Fitting a minibinder to a PAAT family amino acid-binding protein

A surface made largely of alanine, proline, glycine and threonine gives a binder few long side chains to grip, leaving it to cover shallow nonpolar patches and satisfy exposed polar groups. That is the problem at this site on an amino acid ABC transporter substrate-binding protein of the PAAT family, from Acetobacteraceae. All structures and binding outcomes here are computed, and none is measured.

Target sequence: MRCNLAGWTRLFTPMALLLGVAGAAQAGPTLDAVRRNGEVRCAVSTGLAGMSQPDANGVWQGFDADICRAVATAVFGDAGRARFVPTTTATRFTALQSGEVDLLSRTTALTLARDSQLGLTISVAHFFTGQGILVHKRLNITRAEQLDGATFCATLASEIERNLADWARQKNIRITTIPFDTPPTILAAFQAGRCDAISNDMINLSGNRTASPNPADLVLLPELVFKEPHGVLVRNGDPEWAALTRWAVFALIQAEEMGLTRANVAQVRETTQDPKIRRFLGLTENVGTGWGLPAGWAFEVVRQVGNYGEVFERGPGRVLGMERGLNRPWTEGGMLMSWLWQ

Starting binder: KKTKRERREERVLKFAKGQLELQKEAIELYKELAEKARKKKNDDDDDGDGDDLSEEEWREIDRVVTKSYNKNFKKLEKQYNEEEEEEEEEEEE

Here is the predicted structure of the unmutated complex.
Amino acid sequence: MRCNLAGWTRLFTPMALLLGVAGAAQAGPTLDAVRRNGEVRCAVSTGLAGMSQPDANGVWQGFDADICRAVATAVFGDAGRARFVPTTTATRFTALQSGEVDLLSRTTALTLARDSQLGLTISVAHFFTGQGILVHKRLNITRAEQLDGATFCATLASEIERNLADWARQKNIRITTIPFDTPPTILAAFQAGRCDAISNDMINLSGNRTASPNPADLVLLPELVFKEPHGVLVRNGDPEWAALTRWAVFALIQAEEMGLTRANVAQVRETTQDPKIRRFLGLTENVGTGWGLPAGWAFEVVRQVGNYGEVFERGPGRVLGMERGLNRPWTEGGMLMSWLWQ
Amino acid sequence: KKTKRERREERVLKFAKGQLELQKEAIELYKELAEKARKKKNDDDDDGDGDDLSEEEWREIDRVVTKSYNKNFKKLEKQYNEEEEEEEEEEEE
């Protein structure tokens, strides 16, 4: 019998190892590119106070900017690796589709059409807002039913106008809607007494109230005319990147639920005996090893960016005077619920 | 010397500040026109009760303020676009 068969098995072993390794090692194309580039590129607004706007020193501030920082911190351990690319309402999707940016974090309403028709994927819903009502305080309105017979200012031929009409019908009240071609002039008309109320998205109304000479004279009603969930979008075909961006947002939400803050998280990391907190902070198990993230990535997100409540209060809370509303932990009756850190 | 990113961020901030100023100007113009129209209506009309402006009077004010805002916004947008083009030309040189 010839011993030549033993020499042949040595020749095939290296090829089998090379084939096996190639299949196991790859992250998705976006995560690979982000790591290669050393930054996370985010489509943000051209300037929306409280959400995304550069300050006097050129540092981007606001809720949407901090979402980007959370993702950059998850990937690099460094919030400074977030890069902000200003986009308009019209250009934001193209910037993501073309590969100019790695995620869209820009007050973007989440719809079936946007999830199914643009070649984009909704990664996560993280800001639960809607169409609201701003009224003069002097009208003493606290409940939506008191708006029977009221005159509203709203954008012509818009979802705002249609939703308002549907809402009035549902409430069994009569309203008159004054349509405007140029939405930025609505606040001026309202303040001059043309309308009893404005209806628009709550972020815009909060900005209108803050920009008014006497913000305390204007009341945002707590009832929403219609829902408008916002979230993060990424390109299709990249489920690892979609999941990573989702869990960076969940790190913010879970941290608030656990009582972890920017100020306390270093001390809690050193002293905590809570097994759930230890796991979240990377002290017992590396939650993220499937994406090659370091064990302490969620700790760094909280340490550098904070929790969801802190992100909200730094941006829309402080800058726009917005209440938390639905943007509270589920344990407090809100809609914020992280999935399980197991 | 400022980077391309820093110059873009300065343009964005300048544009945002300009938009805020235009909104403030529209508020003041609308208030002035409404006050003037109310004063004229009361001076010319003996019916003082329920004498706020008619829909036609309101639409005229809307038209004037909207035209003024659109004109000024077009100027602001043109300035923004020209600064972007100048920066691109400087970077290419």

The 93-residue binder meets the target with two helices. Helix 1 runs from the strands around the target's Pro54 and Arg83 to the helix bearing its Ala188, while helix 2 lies beside the target's Thr182 and Arg194. Each mutant is built on, and compared with, the current lead, the best design so far. Swaps always refer to binder residues.

The first mutant combines E10I and L13H in helix 1. Glu10 has no steady contact, and Leu13 only grazes the target's Pro54, Asp55 and Ala56. Predicted binding surpasses that of the starting design, making this the current lead. Ile10 rests against the target's Asn57, while His13 covers the three residues that leucine grazed and hydrogen-bonds to the Pro54 backbone. Both positions now engage the target, so either could explain the gain.

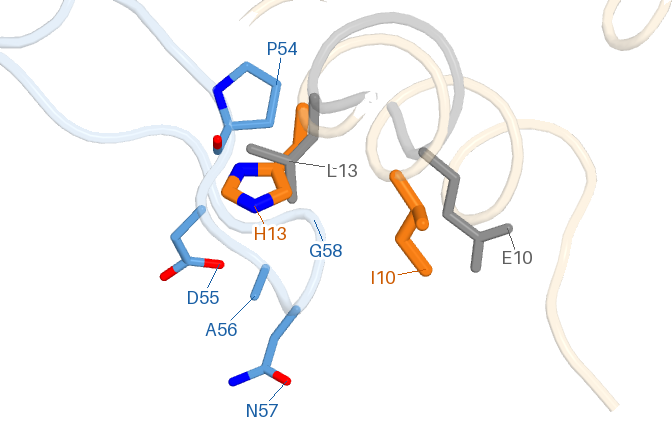
L13H and E10I beside target residues Pro54 to Gly58, with old side chains gray, new ones orange and the target blue. Here and below, any dashes link polar atoms that lie close in one sampled model; some don't hold up in repeat predictions, and the text doesn't count them.

W58I changes a helix 2 tryptophan that lies across the target's Ala192, Gly193 and Arg194. With this swap, the binder is predicted to bind far more loosely, and the lead stands. No reliable bound arrangement emerges. Isoleucine is hydrophobic too, but probably cannot replace a broad, flat ring over this stretch.

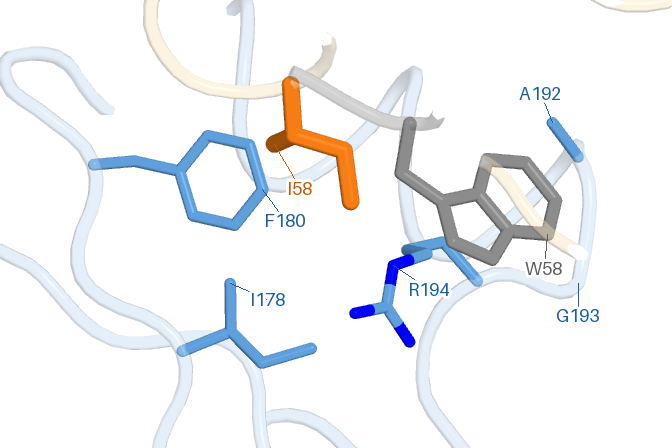
W58I near the target's Ala192, Gly193 and Arg194.

Next come E9H and Y69T. The binder's Glu9 touches the target's Pro54, Gly58 and Trp60, hydrogen-bonding to the last, and its Tyr69 leans on the target's Pro184. Under these swaps, computed affinity goes down, and both are dropped. The binder shifts, with His9 keeping only Gly58 and Thr69 meeting the target's Thr185. Losing the hydrogen bond or the tyrosine ring could each be responsible.

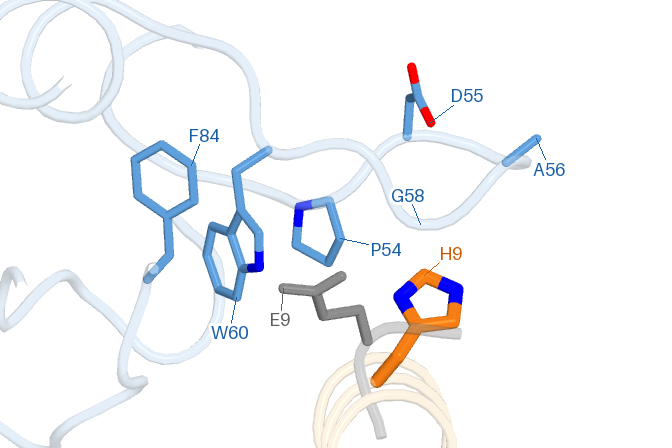
E9H near the target's Pro54, Gly58 and Trp60.

E9F replaces the same glutamate, while H13R replaces the histidine lying along the target's Pro54 to Ala56. Modelled binding trails that of the current lead. Phe9 still touches Pro54 and Gly58 but loses Trp60, and Arg13 keeps the backbone hydrogen bond without histidine's packing. Each swap preserves only part of the old role, which may explain the decline.

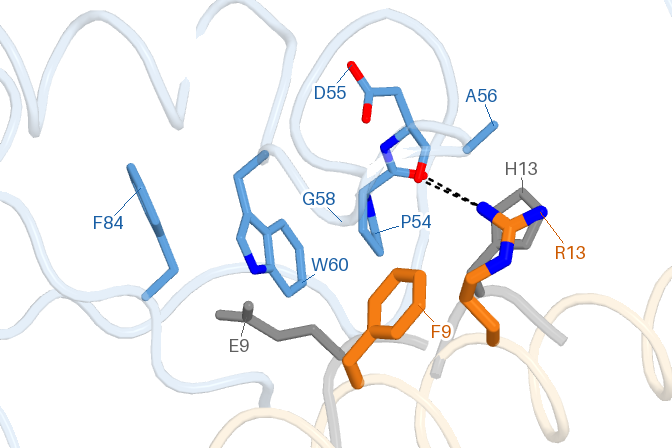
E9F and H13R near the target's Pro54, Asp55, Ala56 and Trp60.

R5Y and V65Y introduce a tyrosine into each helix. The binder's Arg5 sits near the like-charged target Arg83, and its Val65 just brushes the target's Thr185. With both in place, the binder is expected to hold much more loosely, so neither is kept. Tyr5 meets the target's Arg83 and Val85, and Tyr65 hydrogen-bonds to Thr185, but the binder moves and its Glu9 loses its packing. The added bulk may cost more in overall fit than it earns locally.

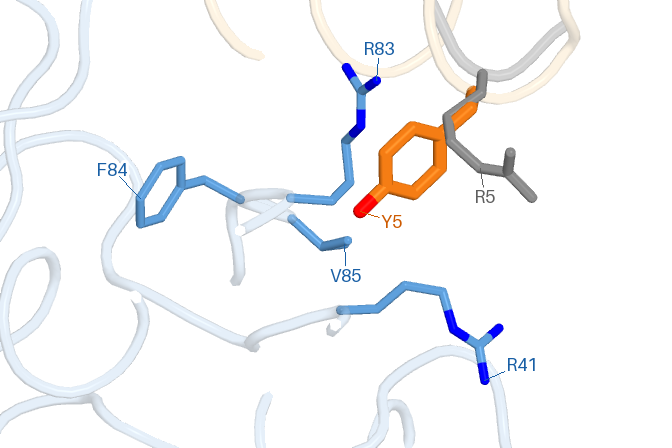
R5Y near the target's Arg83 and Val85, with the old binder overlaid on the new pose.

Another mutant pairs Y30D with E55Y. Tyr30 in helix 1 covers the target's Ala188, Ala189 and Ala192, and Glu55 in helix 2 forms a salt bridge with the target's Arg194. Predicted affinity falls sharply, leaving the lead unchanged. The model finds no convincing complex. A carboxylate is probably a poor cover for alanine methyl groups, though the simultaneous loss of the salt bridge prevents assigning blame.

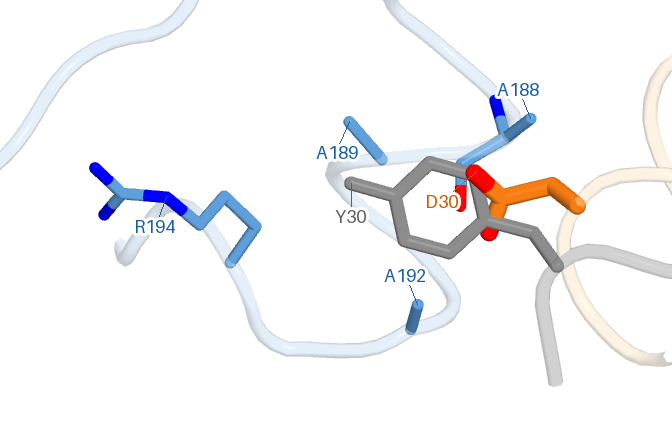
Y30D near the target's Ala188, Ala189, Ala192 and Arg194.

R38Q and D62T each remove a charge. The binder's Arg38 hydrogen-bonds to the backbone of the target's Ala192, and its Asp62 makes a second salt bridge to Arg194. Computed binding falls behind the current lead's. Gln38 finds no lasting partner, and Thr62 touches the target's Phe180 but cannot form the bridge. Either missing polar link could account for the loss.

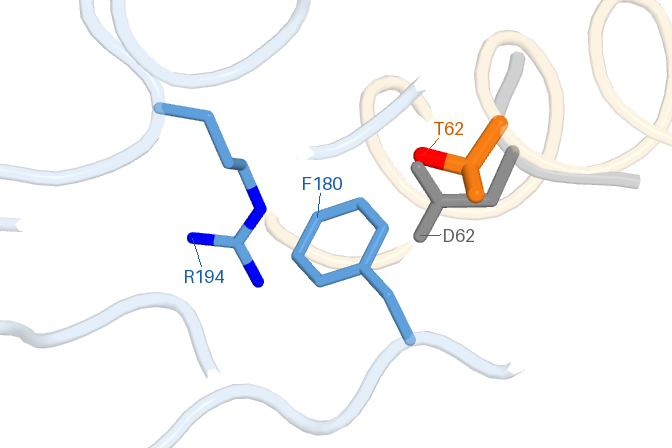
D62T beside the target's Phe180 and Arg194.

T66A trims a helix 2 threonine that makes only glancing contact with the target's Thr182 and Thr185. Once it is adopted, the binder is predicted to bind more tightly, and this becomes the current lead. Ala66 sits against Thr182, the binder's Asp62 gains packing on Phe180 and Arg194, and its Tyr69 reaches Thr185. The smaller side chain, with its stronger helix preference, plausibly lets helix 2 settle more snugly.

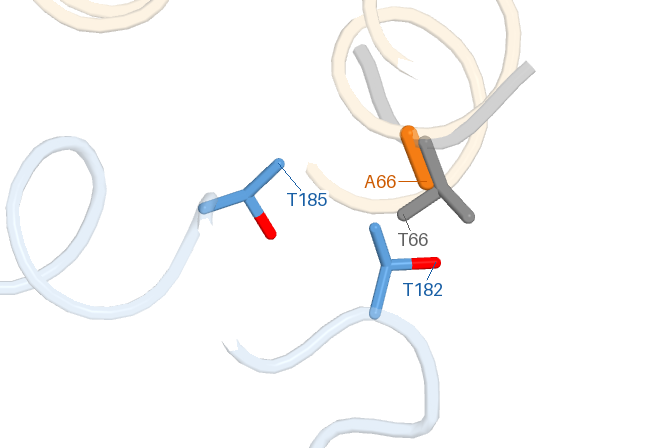
T66A beside the target's Thr182 and Thr185.

W58T returns to the tryptophan resting on the target's Gly193 and Arg194. Under this swap, modelled affinity drops steeply, and tryptophan stays. The binder has no dependable placement. Threonine, like isoleucine, is short and branched, suggesting that the position needs reach and flat surface.

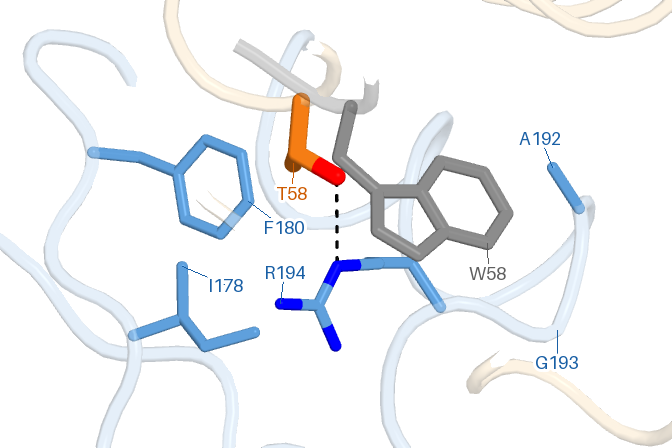
W58T near the target's Ala192, Gly193 and Arg194.

A16E and R38W both enlarge helix 1 residues. Ala16 touches the target's Gln53, and Arg38 bonds to the target's Ala192 backbone. Predicted binding is weaker than the current lead's. Glu16 hydrogen-bonds to the target's Gln53 and Gly47 backbone, whereas Trp38 makes no steady contact. Losing the arginine's bond may outweigh the additions, although glutamate could carry its own cost in shed water.

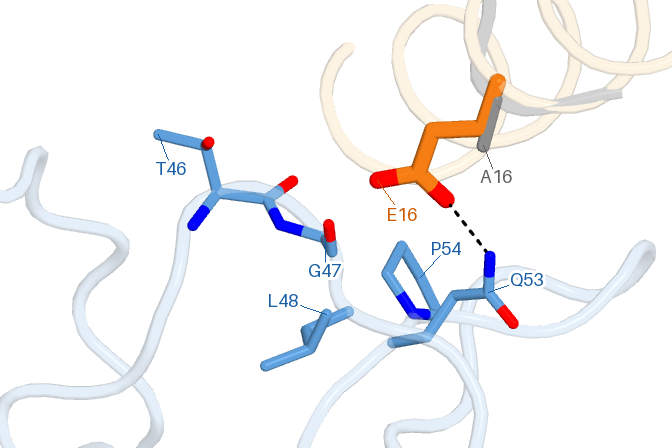
A16E near the target's Gly47 and Gln53.

H13R now appears with W58Y, altering the histidine along the target's Pro54 to Ala56 and the tryptophan over its Gly193 and Arg194. The binder is expected to bind more loosely, and the pair is set aside. Arg13 trades Pro54 for a backbone bond to Asp55, and Tyr58 keeps only Arg194. The loss is milder than with isoleucine or threonine at 58, hinting that a smaller ring partly substitutes.

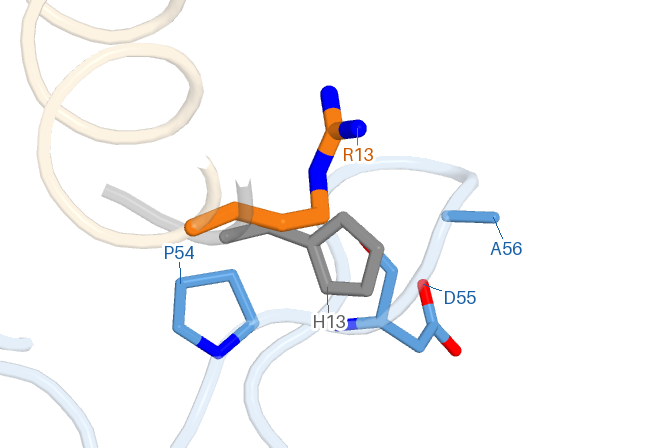
H13R beside the target's Pro54, Asp55 and Ala56.

E9N and A16N place two asparagines in helix 1. Glu9 touches the target's Pro54, Gly58 and Trp60, with a hydrogen bond to Trp60, and Ala16 touches its Gln53. Predicted affinity goes up, and both swaps enter the current lead. Asn9 hydrogen-bonds to the Gly58 backbone while still packing on Trp60, and Asn16 bonds to the target's Thr46 backbone. The binder's His13 adds a backbone bond to Ala56, though its Gln23 loses one to Pro184. Short, neutral amides seem to suit this exposed backbone, but their contributions cannot be separated.

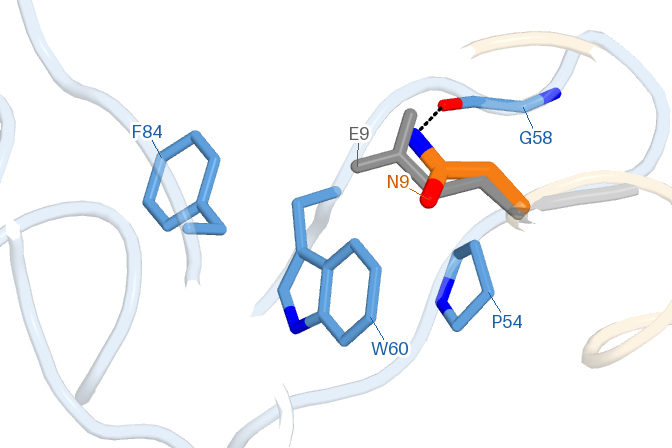
E9N near the target's Pro54, Gly58 and Trp60.

H13V and Y30W change the histidine bonded to the target's Pro54 and Ala56 backbone and the tyrosine covering its three alanines. Modelled binding trails the current lead's by a wide margin. Val13 retains only packing on Pro54. Trp30 keeps the alanines and reaches Arg194, but the binder's Trp58 loses Gly193. Missing hydrogen bonds, crowding by the larger ring, or both may be at work.

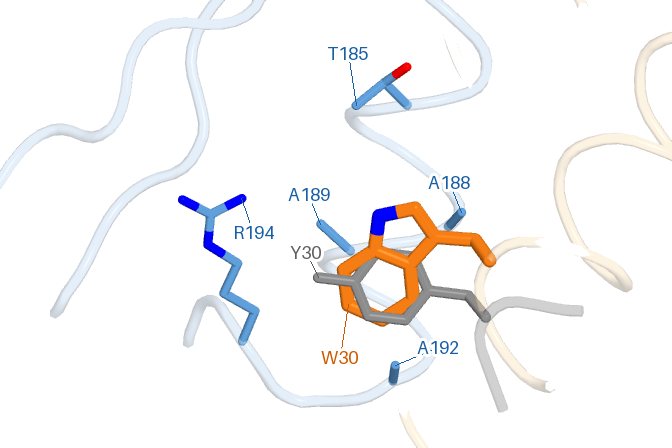
Y30W near the target's Ala188, Ala189, Ala192 and Arg194.

R5E reverses the charge resting against the target's Arg83, and Q23R replaces a glutamine that skims its Pro184, Leu187, Asn208 and Ala211. The binder is predicted to bind about as before, so the lead is retained. Glu5 forms a salt bridge with Arg83, and Arg23 only brushes Pro184. Water may blunt the bridge's value, or the two swaps may offset each other.

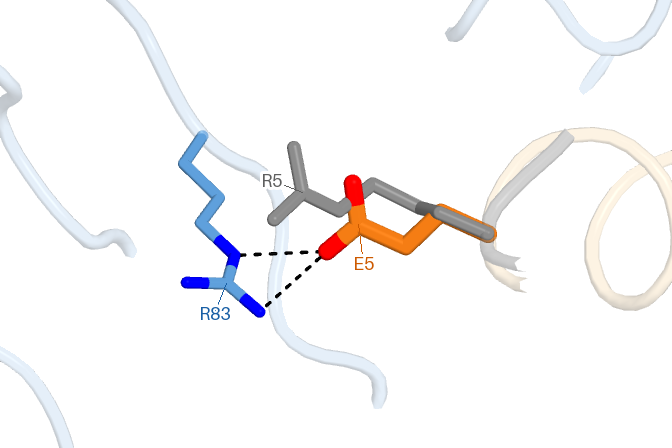
R5E beside the target's Arg83.

The best design overall carries E9N, E10I, L13H, A16N and T66A. It has a confidently modelled interface and is predicted to bind far better than the starting design.

Final binder: KKTKRERRNIRVHKFNKGQLELQKEAIELYKELAEKARKKKNDDDDDGDGDDLSEEEWREIDRVVAKSYNKNFKKLEKQYNEEEEEEEEEEEE

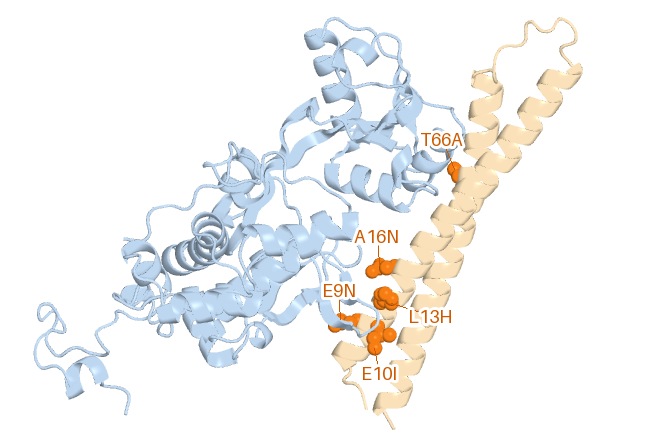
The whole final complex, with the target pale blue, the binder pale orange and side chains that differ from the start as orange spheres.

The predictions favor a binder that offers compact hydrogen-bonding side chains to the target's backbone at Thr46 and from Pro54 to Gly58: asparagine at binder positions 9 and 16 and histidine at 13, with isoleucine at 10 alongside. Elsewhere they favor a small alanine at 66 and, most clearly, tryptophan at 58 over the target's Gly193 and Arg194. On evidence from paired swaps, they also support keeping the binder's Tyr30 over the alanine patch, Tyr69 against Pro184, Arg38 for the Ala192 backbone, and Glu55 and Asp62 around Arg194.

Avoid short, branched residues at 58, and be wary of rings at 9, arginine or valine at 13, and tyrosines at 5 and 65 together. An extra contact brings little predicted benefit if it comes at the expense of the fit elsewhere.